A tyrosine, with a phenylalanine one helical turn away, offers an aromatic patch among the glutamates of this target, a DUF695 domain-containing protein from unclassified Pelagibacteraceae. The binder was an antibody Fv. All structures and binding effects described here came from computation rather than experiment.

Target sequence: MNFVGTTTYEGTKKDADELYSMFKDDLAKCTSSFEWAHIREGKMIFIANVTDEEKFYALFEDQRSKDWNAKFNAKDEAWKLEKIM

Starting Fv: VH: DVQLQESGPSLVKPSQTLSLTCSVTGDVSSLDYLSWIRKFPGNRLEYMGYVTYDGKTFYNPSLKSRISITRDTSKNQYYLDLNSVTTEDTATYYCANLKNGYWGQGTLVTVSA VL: DIVLTQSPATLSVTPGNSVSLSCRASQSLLILLHWYQQKSHESPRLLIKYFKFRASGIPSRFRGRGRGTRFRLSINSVETEDFGMYFCQQSKNVNVTFGGGTKLEIK

A model of the two together, with the target as the first chain:
């Protein structure tokens, strides 16, 4: 795993499920592993092994991402991971 | 590859509607949306808005109801209409696909009495 | 709106020397910052996508770095063809914005 990120949003867990559904296939094209979970209503986390970083970044400006983010006032954070074991 | 080319009048009178066409050739299937951008004298770039393949639009709030961006899928053409122009709308107008970095050559439109 | 502030406004350089151009954002862009070159009488040319990825056909002397609110474009060993305007552009918001530009000119 080389990336981790969180999204805080003004919505429900169902709204986050829909976001993942919209991008599931796109994520498969640029990651070898993508896992995500609800932290709570209004916050979710992902951890991924990104294999095509440029394609992965492009998803954050995808029209569907922009629309979802505007609708739910989303705030994203992400970190690169260094494996230590 | 995709080629973009702007066409339309180079001179428009104040209060009239500025109307431009963007013609798209080449692999047009690679365009998910088309944007209009203008460059004012003094090198300031302003994003005007976009239209998506399925017809959704966004307009810069600074242009409010003066702007309309449309498309004709049968002709591979995109259109910009800017109503009630003033001399402050004098600029070089570009159509572009920002995702892929495709830009037209630009067309200078002067708004003058 | 996200305001992008580029500095310096003008940068004079002798060909062969290296330069660095700055773009500062009024809020975090994450990685959604792009760089363009525009020469006189030409359309903008995409140089760098997502702060660091060179567009197709862009020479390796162009290099981007940064994240968040601070981004830089480096040009190693400037060539005469590199003179012109350079703009940063953010795509984080639906309302795309551009920086005011840096003019790269011969010293």
């Amino acid at each position: 795993m080389n990336f981790v990120g969180t999204t805080t949003y003004e919505g429900t867990k169902k709204d986050a499920d829909e976001l993942y559904s919209m991008f599931k296939d796109d994520l498969a094209k640029c990651t070898s592993s993508f896992e995500w979970a609800h932290i709570r209503e209004g916050k979710m986390i992902f951890i991924a092994n990104v294999t095509d970083e440029e394609k992965f970044y492009a998803l954050f400006e995808d029209q569907r991402s922009k629309d979802w983010n505007a609708k739910f006032n989303a705030k994203d954070e992400a970190w690169k991971l260094e494996k230590i074991m | 590859d995709v080629q973009l080319q702007e066409s339309g009048p180079s001179l428009v009178k104040p209060s009239q509607t500025l109307s431009l066409t963007c013609s798209v050739t080449g692999d047009v299937s690679s365009l998910d949306y088309l944007s209009w951008i203008r460059k004012f004298p003094g090198n300031r770039l302003e994003y005007m808005g976009y239209v998506t393949y399925d017809g959704k639009t966004f307009y810069n709030p600074s242009l409010k109801s003066r702007i309309s961006i449309t498309r004709d899928t049968s002709k591979n053409q995109y259109y910009l209409d800017l109503n009630s122009v003033t001399t402050e709308d004098t600029a070089t107008y570009y159509c572009a696909n920002l995702k892929n970095g495709y830009w037209g050559q630009g067309t200078l439109v002067t708004v003058s009495a | 709106d996200i305001v992008l502030t580029q500095s310096p406004a003008t940068l004079s350089v002798t060909p062969g020397n290296s330069v660095s151009l700055s773009c500062r954002a009024s809020q975090s862009l994450l990685i959604l910052l792009h760089w363009y070159q525009q020469k006189s009488h030409e359309s903008p040319r995409l140089l760098i996508k997502y702060f660091k990825f060179r567009a197709s056909g862009i020479p390796s002397r162009f290099r981007g770095r940064g994240r968040g609110t601070r981004f830089r474009l480096s040009i190693n060993s400037v060539e005469t063809e590199d003179f012109g305007m350079y703009f940063c552009q953010q795509s984080k918001n639906v309302n795309v914005t551009f920086g005011g530009g840096t003019k790269l000119e011969i010293k």

Numbering is sequential along each chain, and residues without a VH or VL label belong to the target. At the start, the VL loops covered the helical stretch from E53 to K66, while VH Y50 hydrogen-bonded to Q63. Each candidate was compared with its parent, the best design up to that point.

The first candidate carried VL F51E+S91D. VL F51 had grazed Y57, while VL S91 had hydrogen-bonded to the E61 side chain and, through a backbone bond, to K66. Predicted affinity decreased sharply, and no reliable pose emerged. An aspartate beside E61 would probably be repelled, although either new acid could have been responsible.

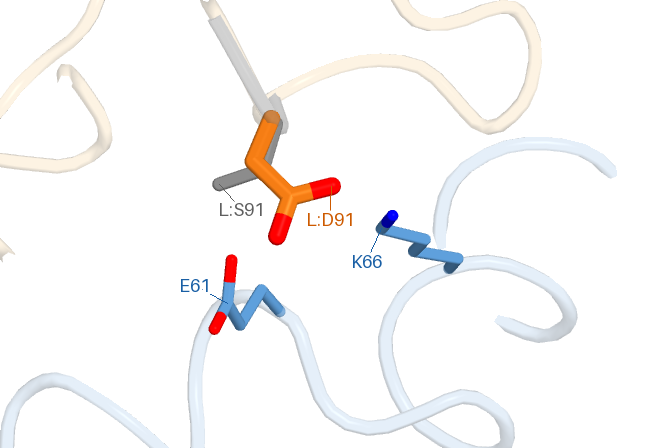
VL S91D near E61 and K66, overlaid on the parent's pose, with the old side chain gray, the new one orange and target residues blue. The close-ups each come from a single predicted structure, whose polar contacts are dashed; some don't hold up in repeat predictions, and the text doesn't count them.

VL S91G removed the same serine side chain from its place against E61. Computed binding went up, and this became the parent. The glycine hardly touched E61 or K66, and VL L32 lost its contact with E61, but VL H34 now packed against that glutamate and hydrogen-bonded to it. Removing the serine may have made room for a better partner.

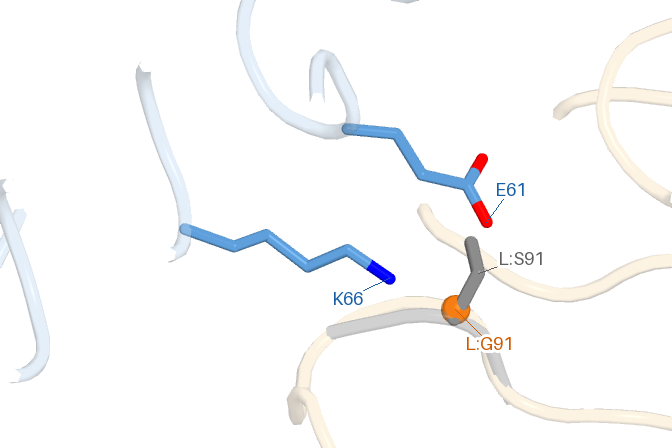
VL S91G with E61 and K66.

VH Y33Q+VL I31F replaced a tyrosine that brushed Q63 and an isoleucine that rested on Y57. The pair came out ahead in the prediction and was carried forward. VH Q33 hydrogen-bonded to Q63, VL F31 spanned both Y57 and F60, and VL L30 also reached F60. An amide suits another amide, and a broad ring suits an aromatic patch, so both mutations may have helped.

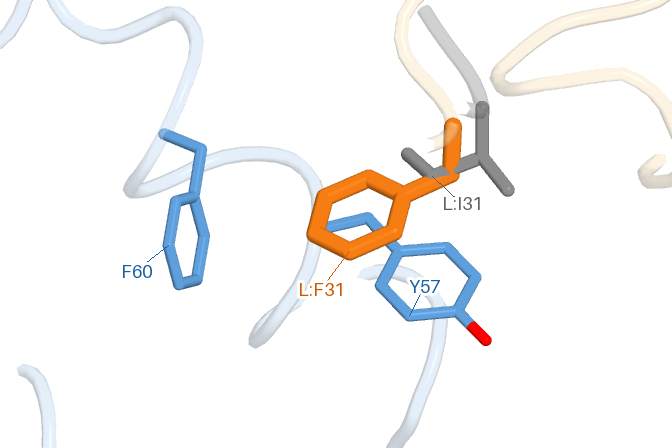
VL I31F with Y57 and F60.

In VH K56R+VL G91Y, the lysine had lacked a stable contact and the glycine had lain at the edge of E61 and K66. This candidate was predicted to bind worse. VH R56 formed a salt bridge with D67 and VL Y91 packed against K66, but VL L30 left F60 and VL N93 lost a backbone hydrogen bond to K66. The bulky tyrosine may have displaced its neighbors, though its effect was not isolated.

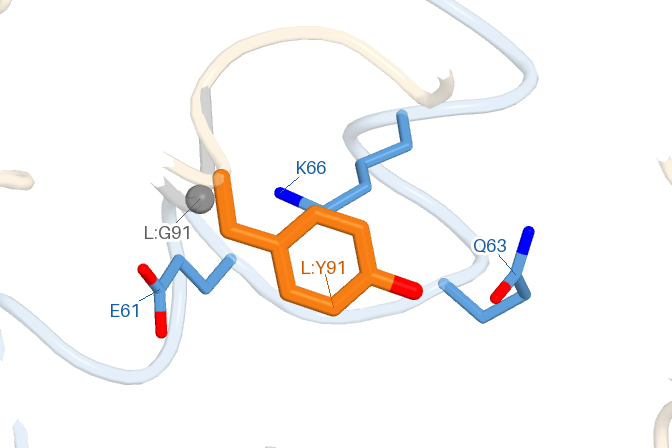
VL G91Y with E61, Q63 and K66.

Next came VH F58Y+VL A55E+VL V94D. Of the old residues, only the valine had a lasting contact, against K66. Predicted affinity increased, making this the parent. VL D94 hydrogen-bonded to Q63, a plausible source of the gain, while VH Y58 made no persistent contact. Yet VL D94 lay near the like charge of D67, and VL E55 near that of E54. The VL K49 salt bridge to E54 and the VL N93 bond to K66 were also lost, so the contacts explained the result only in part.

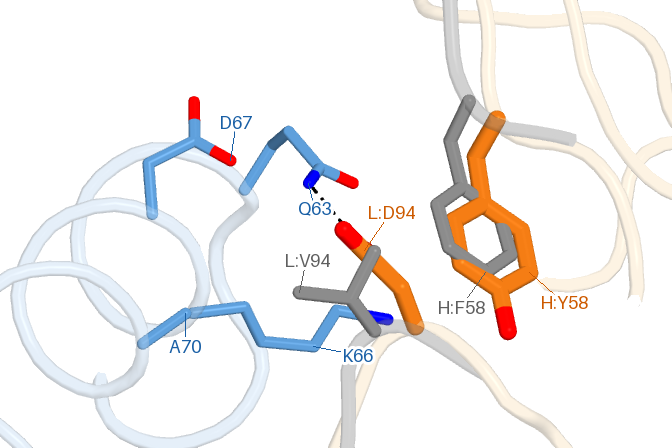
VL V94D and VH F58Y with Q63, K66, D67 and A70.

VH T52D+VL L29I+VL N93Q changed two residues with no firm hold on the target and an asparagine that skimmed K66. Computed binding held level, and the parent was kept. VL Q93 touched K66 just as lightly, and VH Y50 stopped packing against Q63 at no evident cost.

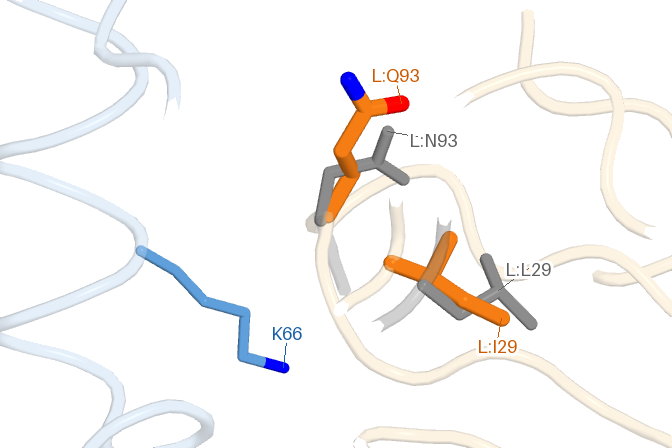
VL N93Q and L29I with K66.

VH Q33E altered the glutamine that hydrogen-bonded to Q63. It was predicted to destabilize the complex severely. The glutamate scarcely reached Q63, and the bond was gone. These side chains are nearly the same shape, so the likely cause was the loss of a hydrogen-bond donor, the addition of negative charge against an acidic surface, or both.

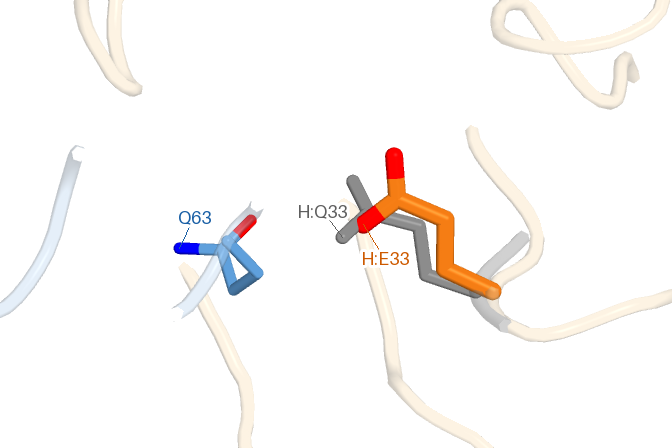
VH Q33E with Q63.

In VH V28S+VH T52D+VL N93Q, only the asparagine had been touching the target, lightly, at K66. The prediction was about even with the parent. The new VH residues gained no contacts, VL Q93 stayed marginal, and VH Y50 again lost its packing on Q63.

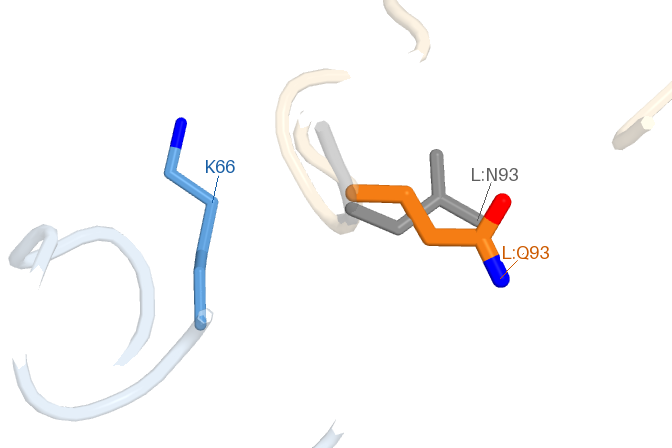
VL N93Q with K66.

VH S30R replaced a CDR-H1 serine that stood clear of the target. Predicted affinity was essentially unchanged. The arginine found no partner, probably because it was too far from the target's acids.

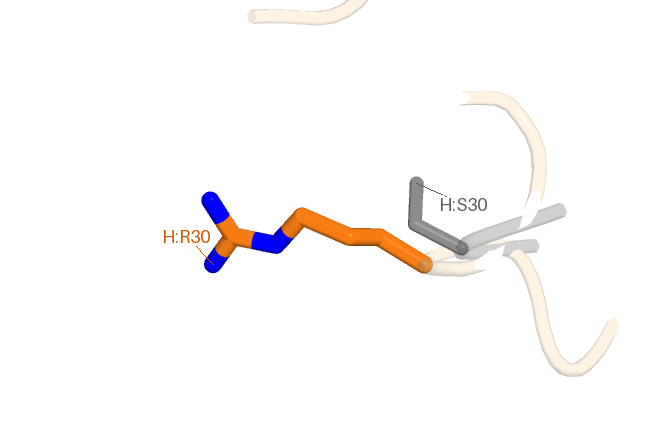
VH S30R, with no target residue close enough to draw.

VH G101A added a methyl group at a CDR-H3 position outside the interface. Computed binding stayed about the same. The alanine made no contact, and although VL K49 now packed against E54 and VL G91 made a backbone hydrogen bond to E61, these shifts apparently mattered little.

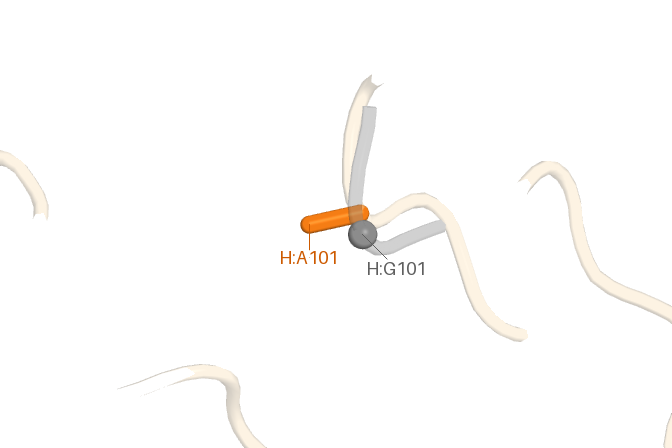
VH G101A, with no target residue nearby.

VH D54S+VL N95P exchanged two residues that had no regular target contact. The candidate came out level in the prediction. Neither replacement engaged the target, and a new salt bridge between VL D94 and K66 brought no net gain.

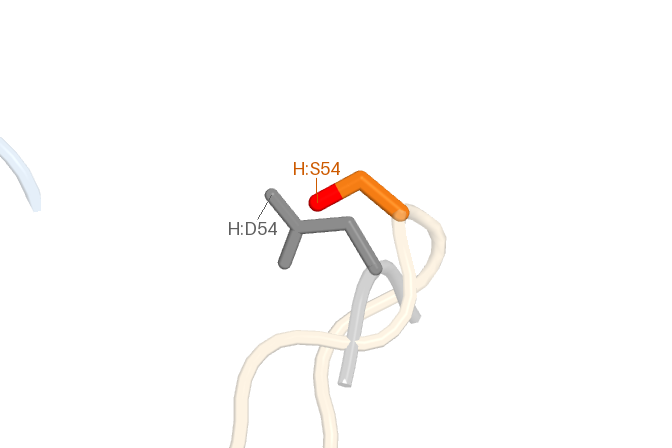
VH D54S, with no target residue in range.

VH G55D put an acid in place of a noncontacting CDR-H2 glycine. It was predicted to bind about as well as the parent. The aspartate also stayed off the target, which probably made its charge harmless.

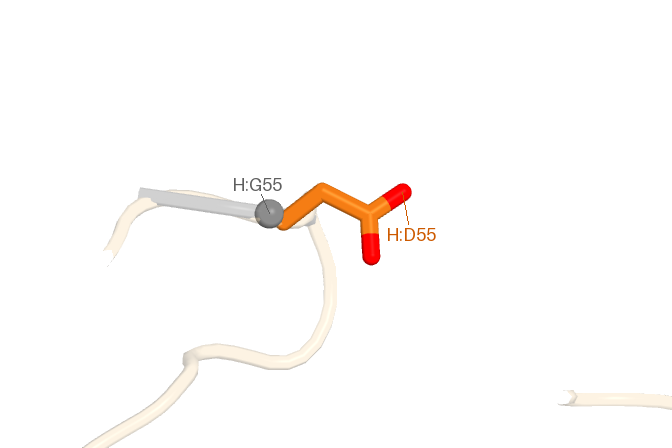
VH G55D, with no target residue alongside.

VH T52D+VH Y53K+VL N93Q combined two positions lacking stable contacts with the one bordering K66. Predicted affinity barely moved. VH D52 and VH K53 found no partners, VL Q93 only brushed K66, and the packing of VH Y50 on Q63 again proved dispensable.

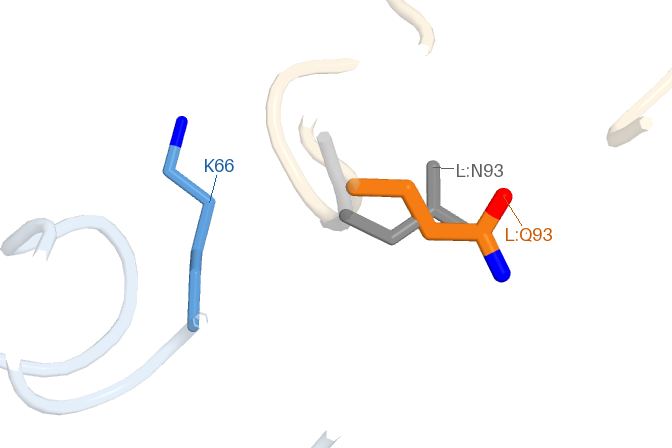
VL N93Q beside K66.

VH Y50H replaced the tyrosine that both packed against Q63 and hydrogen-bonded to it. Computed binding was little changed, so the tyrosine stayed. Histidine preserved the hydrogen bond, while VH T52 and VH Y58 moved against Q63 and VH Y58 bonded to D67. These neighbors may have compensated for the smaller ring.

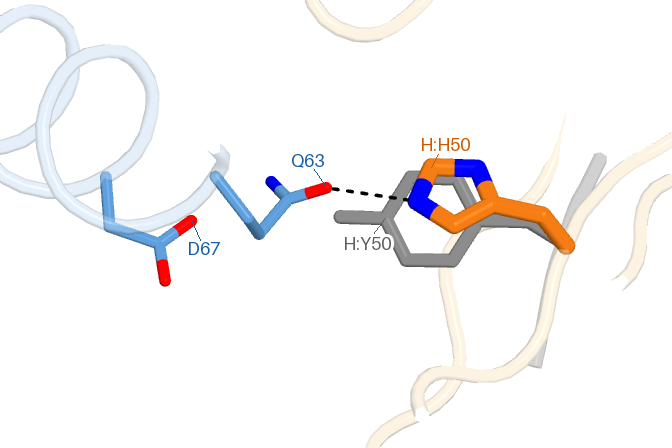
VH Y50H with Q63 and D67.

VL F53P removed a ring that lay across E53, E54 and Y57. The candidate fell far behind in the prediction. Proline kept none of those contacts. The lost packing was the likely cause, though proline may also have distorted CDR-L2.

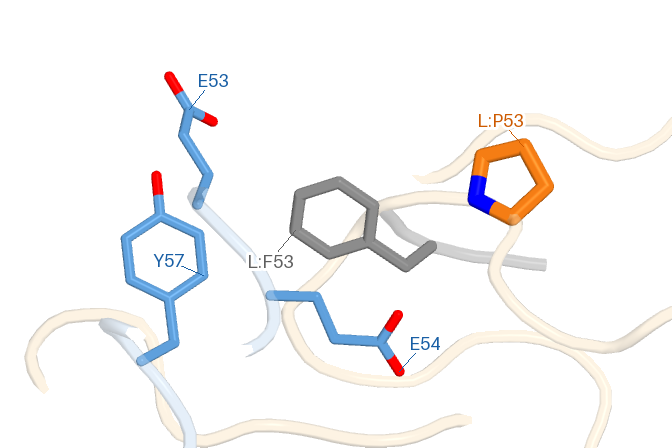
VL F53P with E53, E54 and Y57.

VH L31I+L34W+G101A changed three residues away from the contact surface. Predicted affinity remained near the parent's. Even the large tryptophan did not engage the target, and the backbone bond from VL G91 to E61 reappeared without evident benefit.

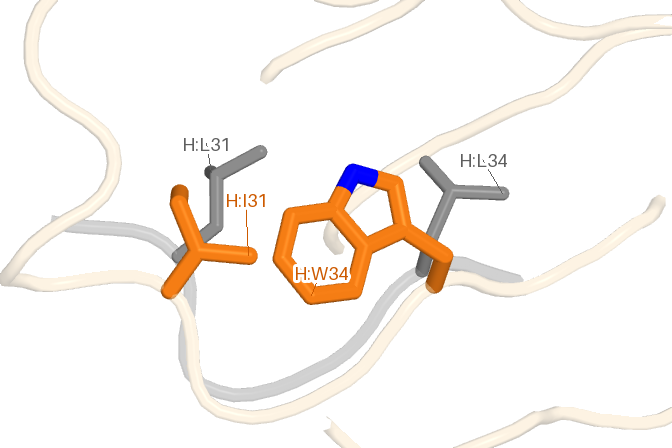
VH L31I and L34W, with no target residue close enough to draw.

VH L31I+VH G101A+VL N93Q paired two noncontacting positions with the asparagine next to K66. The prediction again showed no real difference. VL Q93 remained peripheral, VL K49 gained packing on E54, and VH Y50 lost its packing on Q63, apparently all minor adjustments.

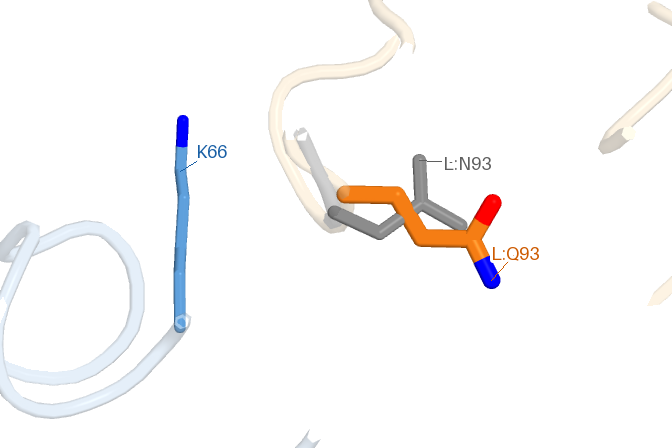
VL N93Q next to K66.

VL F31L+E55D+G91D changed the ring covering Y57 and F60, the glutamate near E54, and the glycine bordering E61 and K66. Computed binding went down steeply, and the complex had no dependable pose. Both candidates with aspartate at VL 91 ended this way, which suggested repulsion by E61. Neither isolated that mutation, however, and losing the aromatic ring could also have hurt here.

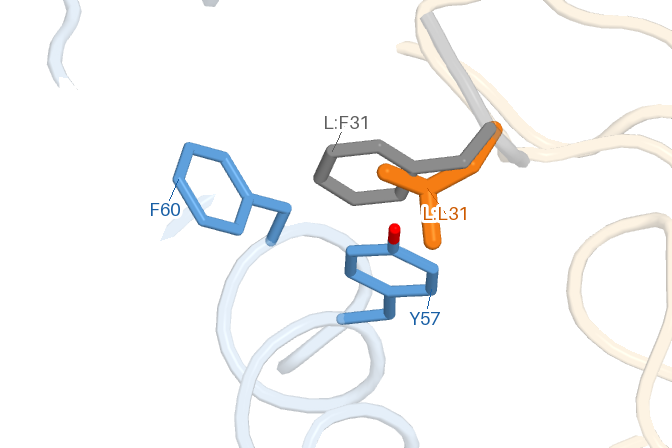
VL F31L with Y57 and F60, overlaid on the parent's pose.

The best design overall was therefore the fifth candidate, carrying VH Y33Q+F58Y and VL I31F+A55E+S91G+V94D. It was predicted to bind far better than the starting Fv, with a confidently modelled interface that also included a salt bridge from VH K56 to D67.

Final Fv: VH: DVQLQESGPSLVKPSQTLSLTCSVTGDVSSLDQLSWIRKFPGNRLEYMGYVTYDGKTYYNPSLKSRISITRDTSKNQYYLDLNSVTTEDTATYYCANLKNGYWGQGTLVTVSA VL: DIVLTQSPATLSVTPGNSVSLSCRASQSLLFLLHWYQQKSHESPRLLIKYFKFRESGIPSRFRGRGRGTRFRLSINSVETEDFGMYFCQQGKNDNVTFGGGTKLEIK

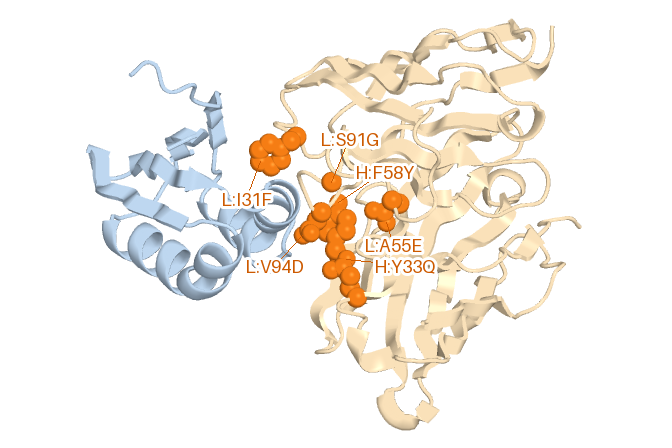
The final complex, with the target pale blue, the binder pale orange and side chains that differ from the start as orange spheres.

On this target, the predictions favored aromatic and aliphatic cover for the patch around Y57 and F60, supplied by VL F31, VL Y50 and VL F53 with help from VL L30 and VL L32. They favored hydrogen-bond donors for E61, namely VL H34 and VL Y50, with glycine at VL 91 to leave room. Q63 was best served by polar partners: a neutral amide at VH 33, tyrosine or histidine at VH 50, and the aspartate at VL 94. Lysines at VL 52 and VH 56 complemented E53 and D67 at the edges.

The predictions argued against glutamate at VH 33 and proline at VL 53 and, less conclusively, against an acidic or bulky side chain at VL 91. Negative charge was tolerated at VL 55 and VL 94, so its exact placement mattered, and mutations at positions that never reached the target offered little on their own.